The target is a protein from a Plagiorchiida flatworm that contains a copper/zinc superoxide dismutase domain, and the sequence here may be just one domain of it.

Target sequence: MRLVLRLCWIIALCAAPTSTCRASPRTPDLQAGVVTFQAPFAGQVFFTPIEGRKLQITGMVTGLPVNSSLGVHVHEKGNLGNRCLDAGGHWNPFQRNHGDLGSSVRHEGDFGNLATDSDGRMTFNLTVQTHPEDRTYGFIGLALVIHGGTDDLGRRGDAGSLAAGNSGPRLTCGVIGRA

The site is mostly loops, with short helical stretches. A 77-residue minibinder meets it chiefly through its third helix and the region where its second helix begins.

Starting binder: QKSKFELFLEAIEKTPNYRELRKRLKKSPNYKPGTVKWRIRNKRTGETGVMKFPANATDYDVAEIVSDYNLSHEKIQ

Modelled complex:
Amino acid sequence: MRLVLRLCWIIALCAAPTSTCRASPRTPDLQAGVVTFQAPFAGQVFFTPIEGRKLQITGMVTGLPVNSSLGVHVHEKGNLGNRCLDAGGHWNPFQRNHGDLGSSVRHEGDFGNLATDSDGRMTFNLTVQTHPEDRTYGFIGLALVIHGGTDDLGRRGDAGSLAAGNSGPRLTCGVIGRA
Amino acid sequence: QKSKFELFLEAIEKTPNYRELRKRLKKSPNYKPGTVKWRIRNKRTGETGVMKFPANATDYDVAEIVSDYNLSHEKIQ
């Protein structure tokens, strides 16, 4: 008698939560990332997934040239050798020309220019829309590079402008690790 | 006669970064008149071509110019 009542209660409870209440399988979330910069520079930059497959990019880097506007990009390799040159070109999985962060034509790695203050500090506070085809780990293991010059945002139109914005030397870089 | 890749390499030689390299190397204590040929390779496609750099350019100087384009380089002997 008790066993039959327990089975009826279990059956009634199990009938309420069904798999038909679940939506279709969701696209996997983006992986959170962190960059830690090394001496003579310092600081961290966080890549935080938010709603709509966007990345919120926040943090701070110190030791930079004061009162400057500097190009900032994700490069296609996490190889930091040869003073960041071994990181290769911009992260450009869709074979586009270089652009501004808000441009319809840009590299996935194009973050535009960021300012430094009178103490040589760059503060990150960006939101980046990822491409619908970006994988969960697309930017993980690549390099965040801060340049010594201003990015022309692809607007000059010469070969250097369309490739990288003529942003000058690579001052510092860090690997984008899993957070 | 020239491939699209060869025209692209010539366009790199007209960029602000390339011009700035030439100016810096001309003022260097190691200045040497003339240019030296370097073999340049597109790492994605395997296409090759030639670029000219100042005779006193180091391997690093060439890398600084071509790394933004995902190109490798080798000095021609």
């Amino acid at each position: 008698m008790r066993l039959v009542l327990r089975l009826c209660w279990i059956i009634a409870l199990c009938a309420a939560p069904t798999s038909t209440c679940r939506a279709s399988p969701r696209t996997p979330d983006l992986q959170a990332g962190v960059v830690t910069f090394q001496a003579p520079f310092a600081g961290q930059v966080f890549f935080t997934p938010i709603e709509g497959r966007k990345l919120q990019i926040t943090g701070m880097v110190t030791g930079l040239p004061v009162n400057s506007s500097l190009g900032v990009h994700v490069h296609e390799k996490g190889n930091l050798g040869n003073r960041c040159l071994d990181a290769g070109g911009h992260w450009n999985p869709f074979q586009r020309n270089h652009g501004d962060l808000g441009s319809s034509v840009r590299h996935e790695g194009d973050f535009g220019n960021l300012a430094t203050d009178s103490d040589g500090r760059m503060t990150f506070n960006l939101t980046v829309q990822t491409h619908p085809e970006d994988r969960t780990y697309g930017f993980i293991g690549l390099a965040l590079v801060i340049h010594g010059g201003t990015d022309d945002l692809g607007r000059r139109g010469d070969a250097g402008s369309l490739a990288a914005g003529n942003s000058g030397p690579r001052l510092t870089c860090g690997v984008i690790g899993r957070a | 006669q020239k491939s699209k890749f060869e025209l692209f390499l010539e366009a790199i030689e007209k960029t602000p970064n390339y011009r700035e390299l030439r100016k810096r190397l001309k003022k260097s204590p190691n200045y040497k008149p003339g240019t030296v040929k370097w073999r340049i390779r597109n790492k994605r496609t395997g296409e090759t071509g030639v670029m000219k750099f100042p005779a006193n350019a180091t391997d690093y100087d060439v890398a600084e110019i071509v790394s933004d384009y995902n190109l490798s380089h080798e000095k021609i002997q």

All structures and binding changes here are computational predictions, not experimental observations. Each candidate is made from the best design so far and compared with it.

Is binding predicted to suffer with tyrosine in place of the binder's Arg19 and valine in place of Ser67? Arg19, in the second helix, lies near the target's like-charged Arg156. Ser67, in the third, hydrogen bonds to the target's Arg170 and, backbone to backbone, to Gly89.

No, the model says they help, and both replacements carry forward. Tyr19 makes no steady contact, while Val67 trades the hydrogen bonds for packing on the target's Gly88. Relief of charge repulsion and a nonpolar fit against glycine could each contribute.

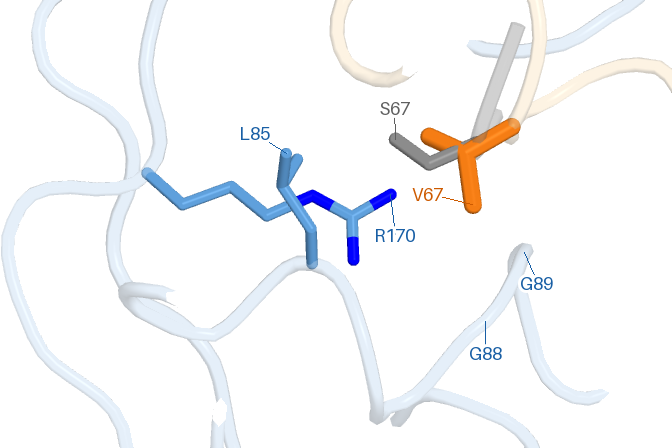
Valine (orange) in place of Ser67 (gray), with the target's Leu85, Gly88, Gly89 and Arg170 in blue. Only one of the repeated predictions is pictured each time, with dashes for its possible hydrogen bonds; the description keeps to bonds found in a majority of the models.

Should the binder stick better with leucine in place of Ile12 and tyrosine in place of Val67? Ile12, in the first helix, grazes the target's Ala159, and Val67 rests on Gly88.

No, predicted binding is much worse. Leu12 grazes Gly160, and Tyr67 packs on Leu85 with a backbone hydrogen bond to Gly89. The binder's Phe8 and Tyr69 gain some packing, but Thr15 and Tyr69 leave Ala159, and Tyr69 loses its hydrogen bond to Gly160. The bulky new ring may shift the binder's seating.

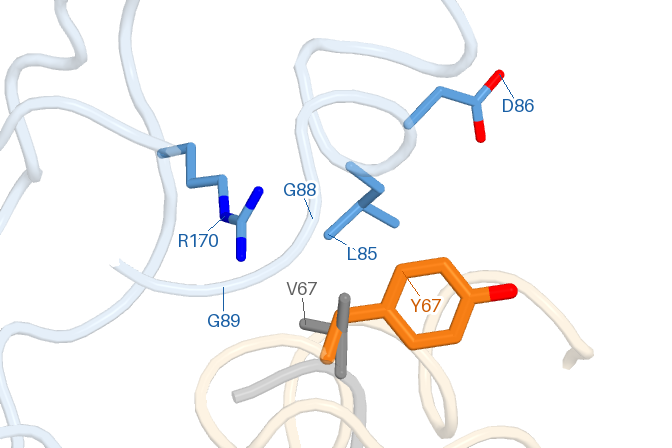
Tyrosine in place of Val67, with the target's Leu85, Asp86, Gly88, Gly89 and Arg170.

Do glycine in place of Pro16 and proline in place of Tyr69 compromise modelled binding? Pro16, opening the second helix, packs on the target's Arg156 and Asn166. Tyr69, closing the third, covers Ala159, Gly160 and Ala163 and hydrogen bonds to the Gly160 backbone.

Yes, severely, and the model cannot place the binder with confidence. Glycine offers no side chain for packing, and proline lacks tyrosine's reach and hydroxyl, so two footholds probably go at once.

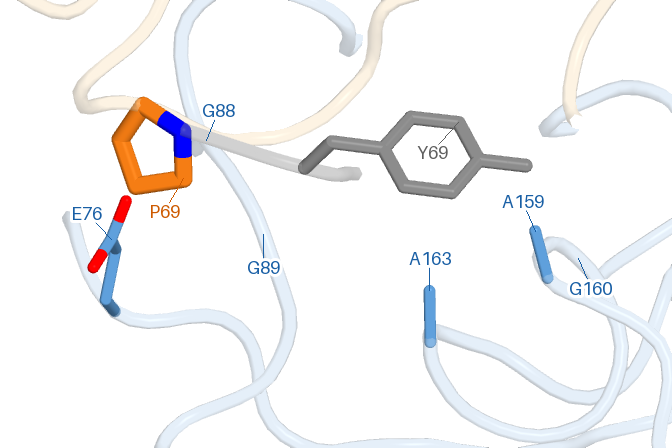
Proline in place of Tyr69, overlaid on the earlier pose, with target residues including Ala159, Gly160 and Ala163.

Is affinity likely to rise or fall with isoleucine in place of Phe8 and glutamate in place of Tyr60? Phe8, in the first helix, brushes the target's Ala159. Tyr60, in the third, lies across Asn82, Arg83 and Leu85.

It is predicted to fall sharply. Ile8 has no lasting contact, and Glu60 keeps only Arg83. An opposite charge beside that arginine seems a poor substitute for a broad ring, though the change at position 8 may also cost something.

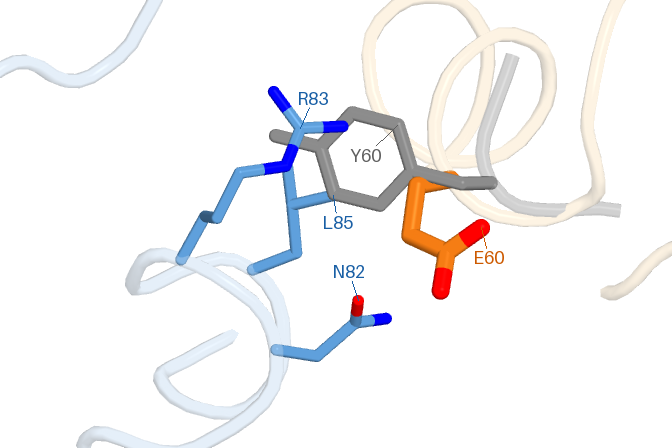
Glutamate in place of Tyr60, with the target's Asn82, Arg83 and Leu85.

Is it true that alanine in place of Ile12 and histidine in place of Asn70 would impair predicted recognition? Ile12 only skims the target's Ala159, and Asn70, in the loop after the third helix, has no steady partner.

No, recognition is expected to improve, and both replacements stay. His70 hydrogen bonds to the target's Glu76 and packs on Gly89, plausibly because its polar ring can do both jobs. Ala12 still skims Ala159, and may leave room for the binder's Phe8, which now packs there.

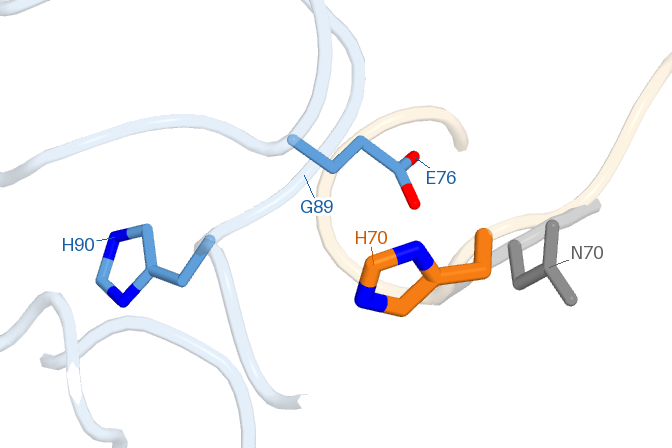
Histidine in place of Asn70, with the target's Glu76, Gly89 and His90.

What is the net effect of isoleucine in place of Pro16 and phenylalanine in place of Tyr60? The proline touches the target's Arg156 and Asn166, and the tyrosine spans Asn82, Arg83 and Leu85.

The model gives a net loss in binding. Phe60 keeps the tyrosine's partners, but Ile16 holds only Arg156, and the binder's neighboring Asn17 also loses Asn166. Proline's rigid ring may be what holds this end of the helix against that asparagine.

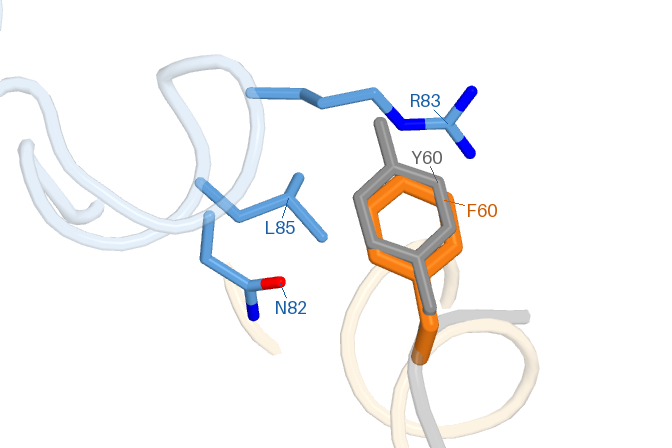
Phenylalanine in place of Tyr60, with the target's Asn82, Arg83 and Leu85.

Do serine in place of Asn17 and phenylalanine in place of Tyr60 hurt predicted binding? Asn17, in the second helix, leans on the target's Asn166, while Tyr60 covers Asn82, Arg83 and Leu85.

No, they help in the model, and this candidate becomes the best design so far. Ser17 hydrogen bonds to Asn166 through both backbone and side chain, perhaps because its small size allows a close approach. Phe60 packs as the tyrosine does. Its presence in both a gain and a loss suggests that positions 16 and 17 make the difference.

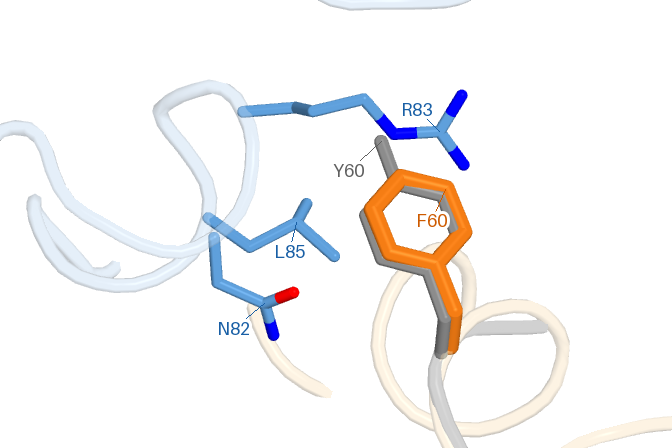
Phenylalanine in place of Tyr60, beside the target's Asn82, Arg83 and Leu85.

Would the binder hold on better with isoleucine in place of both Pro16 and Ser17? Pro16 packs against the target's Arg156 and Asn166, and Ser17 hydrogen bonds to Asn166.

No, computed binding is far worse, and no reliable pose emerges. Isoleucine has no hydroxyl to offer Asn166, and two branched nonpolar side chains probably fit this polar loop badly.

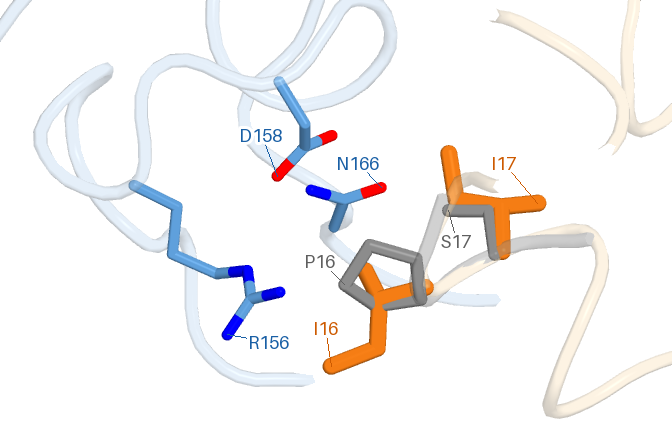
Isoleucine in place of Pro16 and Ser17, overlaid on the earlier pose, with the target's Arg156, Asp158 and Asn166.

Is predicted binding compromised by leucine in place of Phe60 and isoleucine in place of Asp68? Phe60 rests on the target's Asn82, Arg83 and Leu85. Asp68, also in the third helix, packs on Ala164 and forms a salt bridge with Arg170.

Yes, it is heavily compromised in the model. Leu60 loses Arg83, and Ile68 keeps Ala164 but cannot form the salt bridge. Leaving both arginines without these partners is the likely cost.

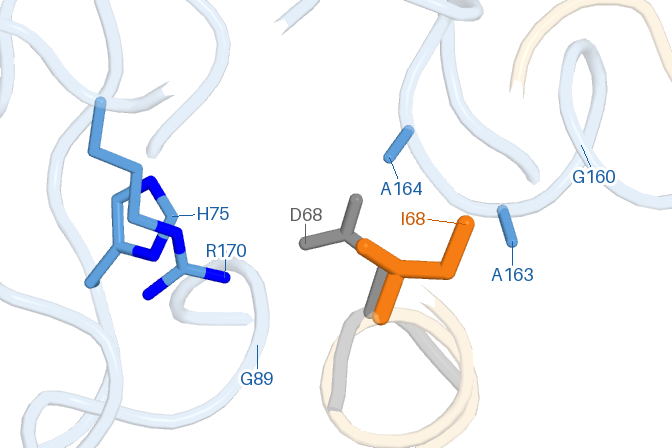
Isoleucine in place of Asp68, with target residues including Ala163, Ala164 and Arg170.

Should affinity grow or shrink with tyrosine in place of Phe60 and aspartate in place of Val67? Phe60 covers the target's Asn82, Arg83 and Leu85, and Val67 sits on Gly88.

A large loss is expected. Tyr60 keeps the packing and adds a hydrogen bond to the Arg83 backbone, but Asp67 only brushes Leu85, Gly89 and Arg170. Since earlier leading designs carry Tyr60, suspicion falls on the aspartate, which may be partly buried without a good charge partner.

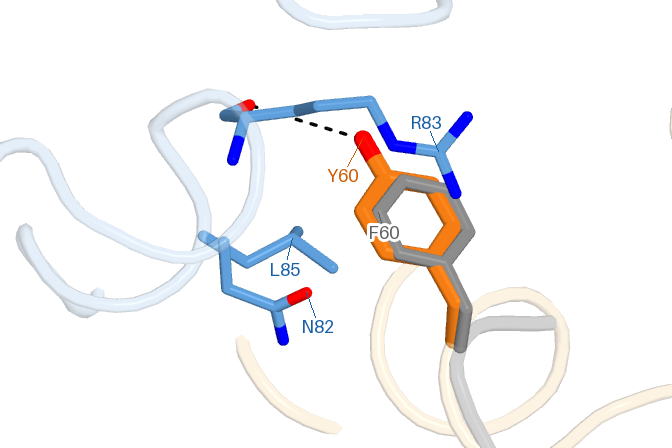
Tyrosine in place of Phe60, with the target's Asn82, Arg83 and Leu85.

Histidine in place of Lys43 and phenylalanine in place of Glu64 would impair modelled recognition: true or false? Lys43, in a loop, has no steady contact at this stage, and Glu64, in the third helix, packs on the target's Leu85.

True, the predicted impairment is large, and the binder's position becomes uncertain. A rigid ring may crowd the space that flexible glutamate fills, but the known contacts do not settle the cause.

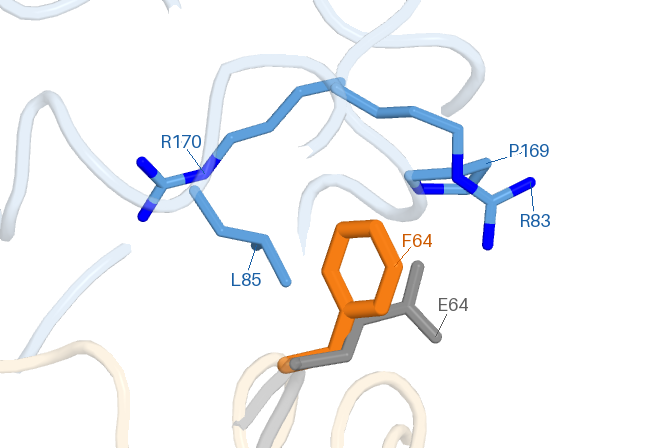
Phenylalanine in place of Glu64, overlaid on the earlier pose, with the target's Arg83, Leu85, Pro169 and Arg170.

On balance, what comes of tryptophan in place of Phe60 and proline in place of Val67? The phenylalanine meets the target's Asn82, Arg83 and Leu85, and the valine meets Gly88.

Predicted binding drops steeply, with no trustworthy pose. Proline cannot donate a backbone hydrogen bond and probably distorts the third helix, which would mask whether the larger ring at position 60 fits.

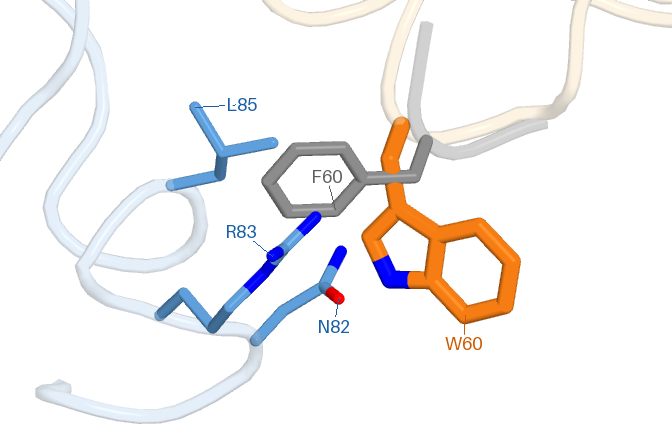
Tryptophan in place of Phe60, overlaid on the earlier pose, with the target's Asn82, Arg83 and Leu85.

Does the model find harm in glutamine in place of Phe60 and phenylalanine in place of His70? Phe60 lies on the target's Asn82, Arg83 and Leu85, while His70 hydrogen bonds to Glu76 and packs on Gly89.

Yes, predicted binding suffers greatly, and the binder finds no convincing placement. Glutamine lacks the broad aromatic face, and phenylalanine has no ring nitrogen to offer Glu76. Either could be responsible.

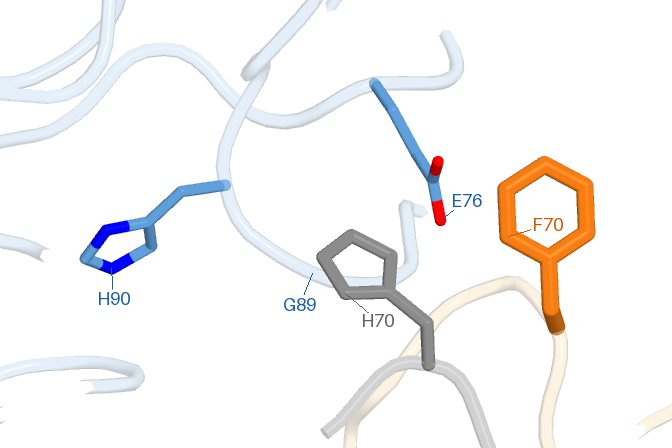
Phenylalanine in place of His70, overlaid on the earlier pose, with the target's Glu76, Gly89 and His90.

Might the binder grip better with valine in place of Ala11 and aspartate in place of Ala12? Both alanines sit in the first helix and make only glancing contact with the target's Ala159.

No, the predicted grip is far weaker, and the pose is unresolved. Such light contacts explain little, though added bulk and charge could disturb the binder's own packing or its approach to the target's short helix.

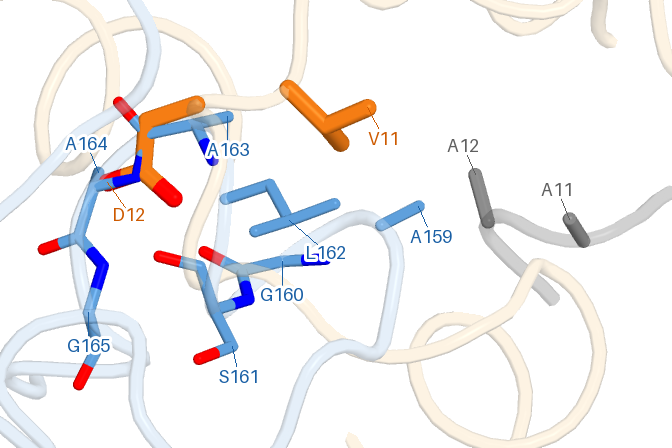
Valine in place of Ala11 and aspartate in place of Ala12, overlaid on the earlier pose, with the target's Ala159 through Gly165.

Do valine in place of Phe60 and proline in place of Asp68 set predicted binding back? Phe60 packs on the target's Asn82, Arg83 and Leu85, and Asp68 touches Ala164 and pairs with Arg170.

Yes, by a wide margin in the model. The binder adopts a different pose, with Val60 lacking a steady contact and Pro68 against the target's Pro40. Losing the ring and the salt bridge, perhaps with a bent helix, probably unseats it.

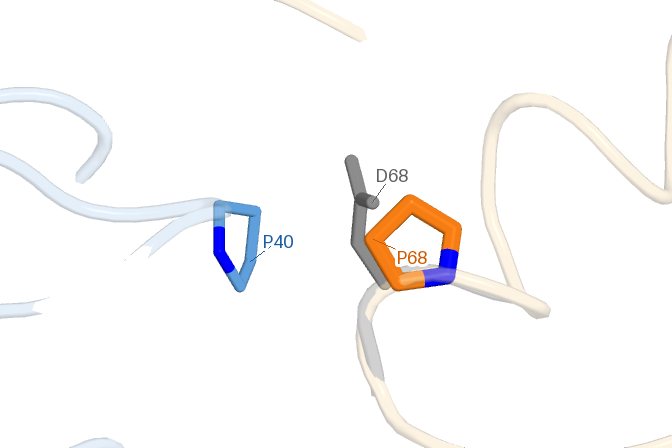
Proline in place of Asp68, with the old binder laid onto the new pose, beside the target's Pro40.

Is affinity likely to be gained or lost with histidine in place of Thr15 and leucine in place of Phe60? Thr15, in the loop before the second helix, now packs on the target's Asp158, Ala159 and Gly160. Phe60 spans Asn82, Arg83 and Leu85.

The prediction is a heavy loss, without a dependable pose. Histidine may be too large for the threonine's niche, and leucine probably covers less of its patch than phenylalanine.

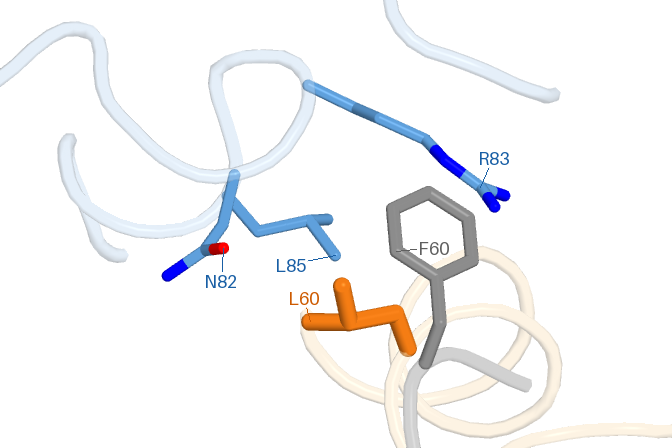
Leucine in place of Phe60, with the target's Asn82, Arg83 and Leu85.

The best design overall has alanine in place of Ile12, serine in place of Asn17, tyrosine in place of Arg19, phenylalanine in place of Tyr60, valine in place of Ser67 and histidine in place of Asn70. It is predicted to bind far better than the start, with a confidently modelled interface.

Final binder: QKSKFELFLEAAEKTPSYYELRKRLKKSPNYKPGTVKWRIRNKRTGETGVMKFPANATDFDVAEIVVDYHLSHEKIQ

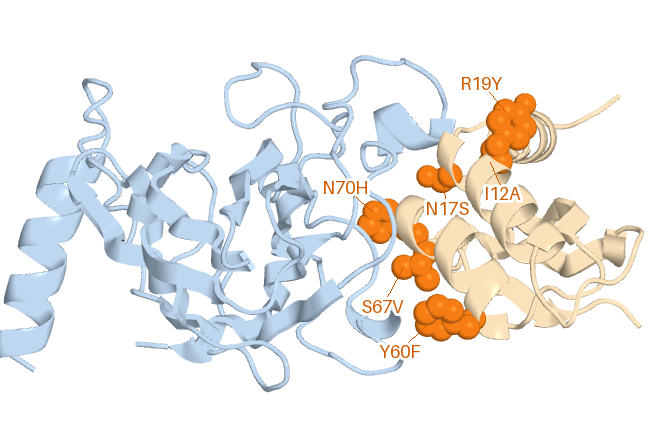
The final complex, with the target in pale blue, the binder in pale orange and side chains that differ from the start as orange spheres.

What, then, does this target want from a binder? Replacements come in pairs, so single preferences are inferences. Along and just after the binder's third helix, the predictions favor phenylalanine or tyrosine at 60 over the target's Asn82, Arg83 and Leu85, glutamate at 64 against Leu85, and compact valine at 67 against Gly88. They also favor aspartate at 68 for Arg170, tyrosine at 69 over Ala159, Gly160 and Ala163, and histidine at 70 for Glu76.

Earlier in the binder, they favor Phe8 and Thr15 against the target's Ala159, small alanine at 12, rigid Pro16 followed by hydrogen-bonding Ser17 for Asn166, and an uncharged residue at 19 near Arg156. They disfavor proline in the third helix, nonaromatic residues at 60, a large ring or negative charge at 67, added bulk at 15 or 64, and nonpolar replacements that remove the polar links to Glu76, Asn166 or, from Asp68, to Arg170.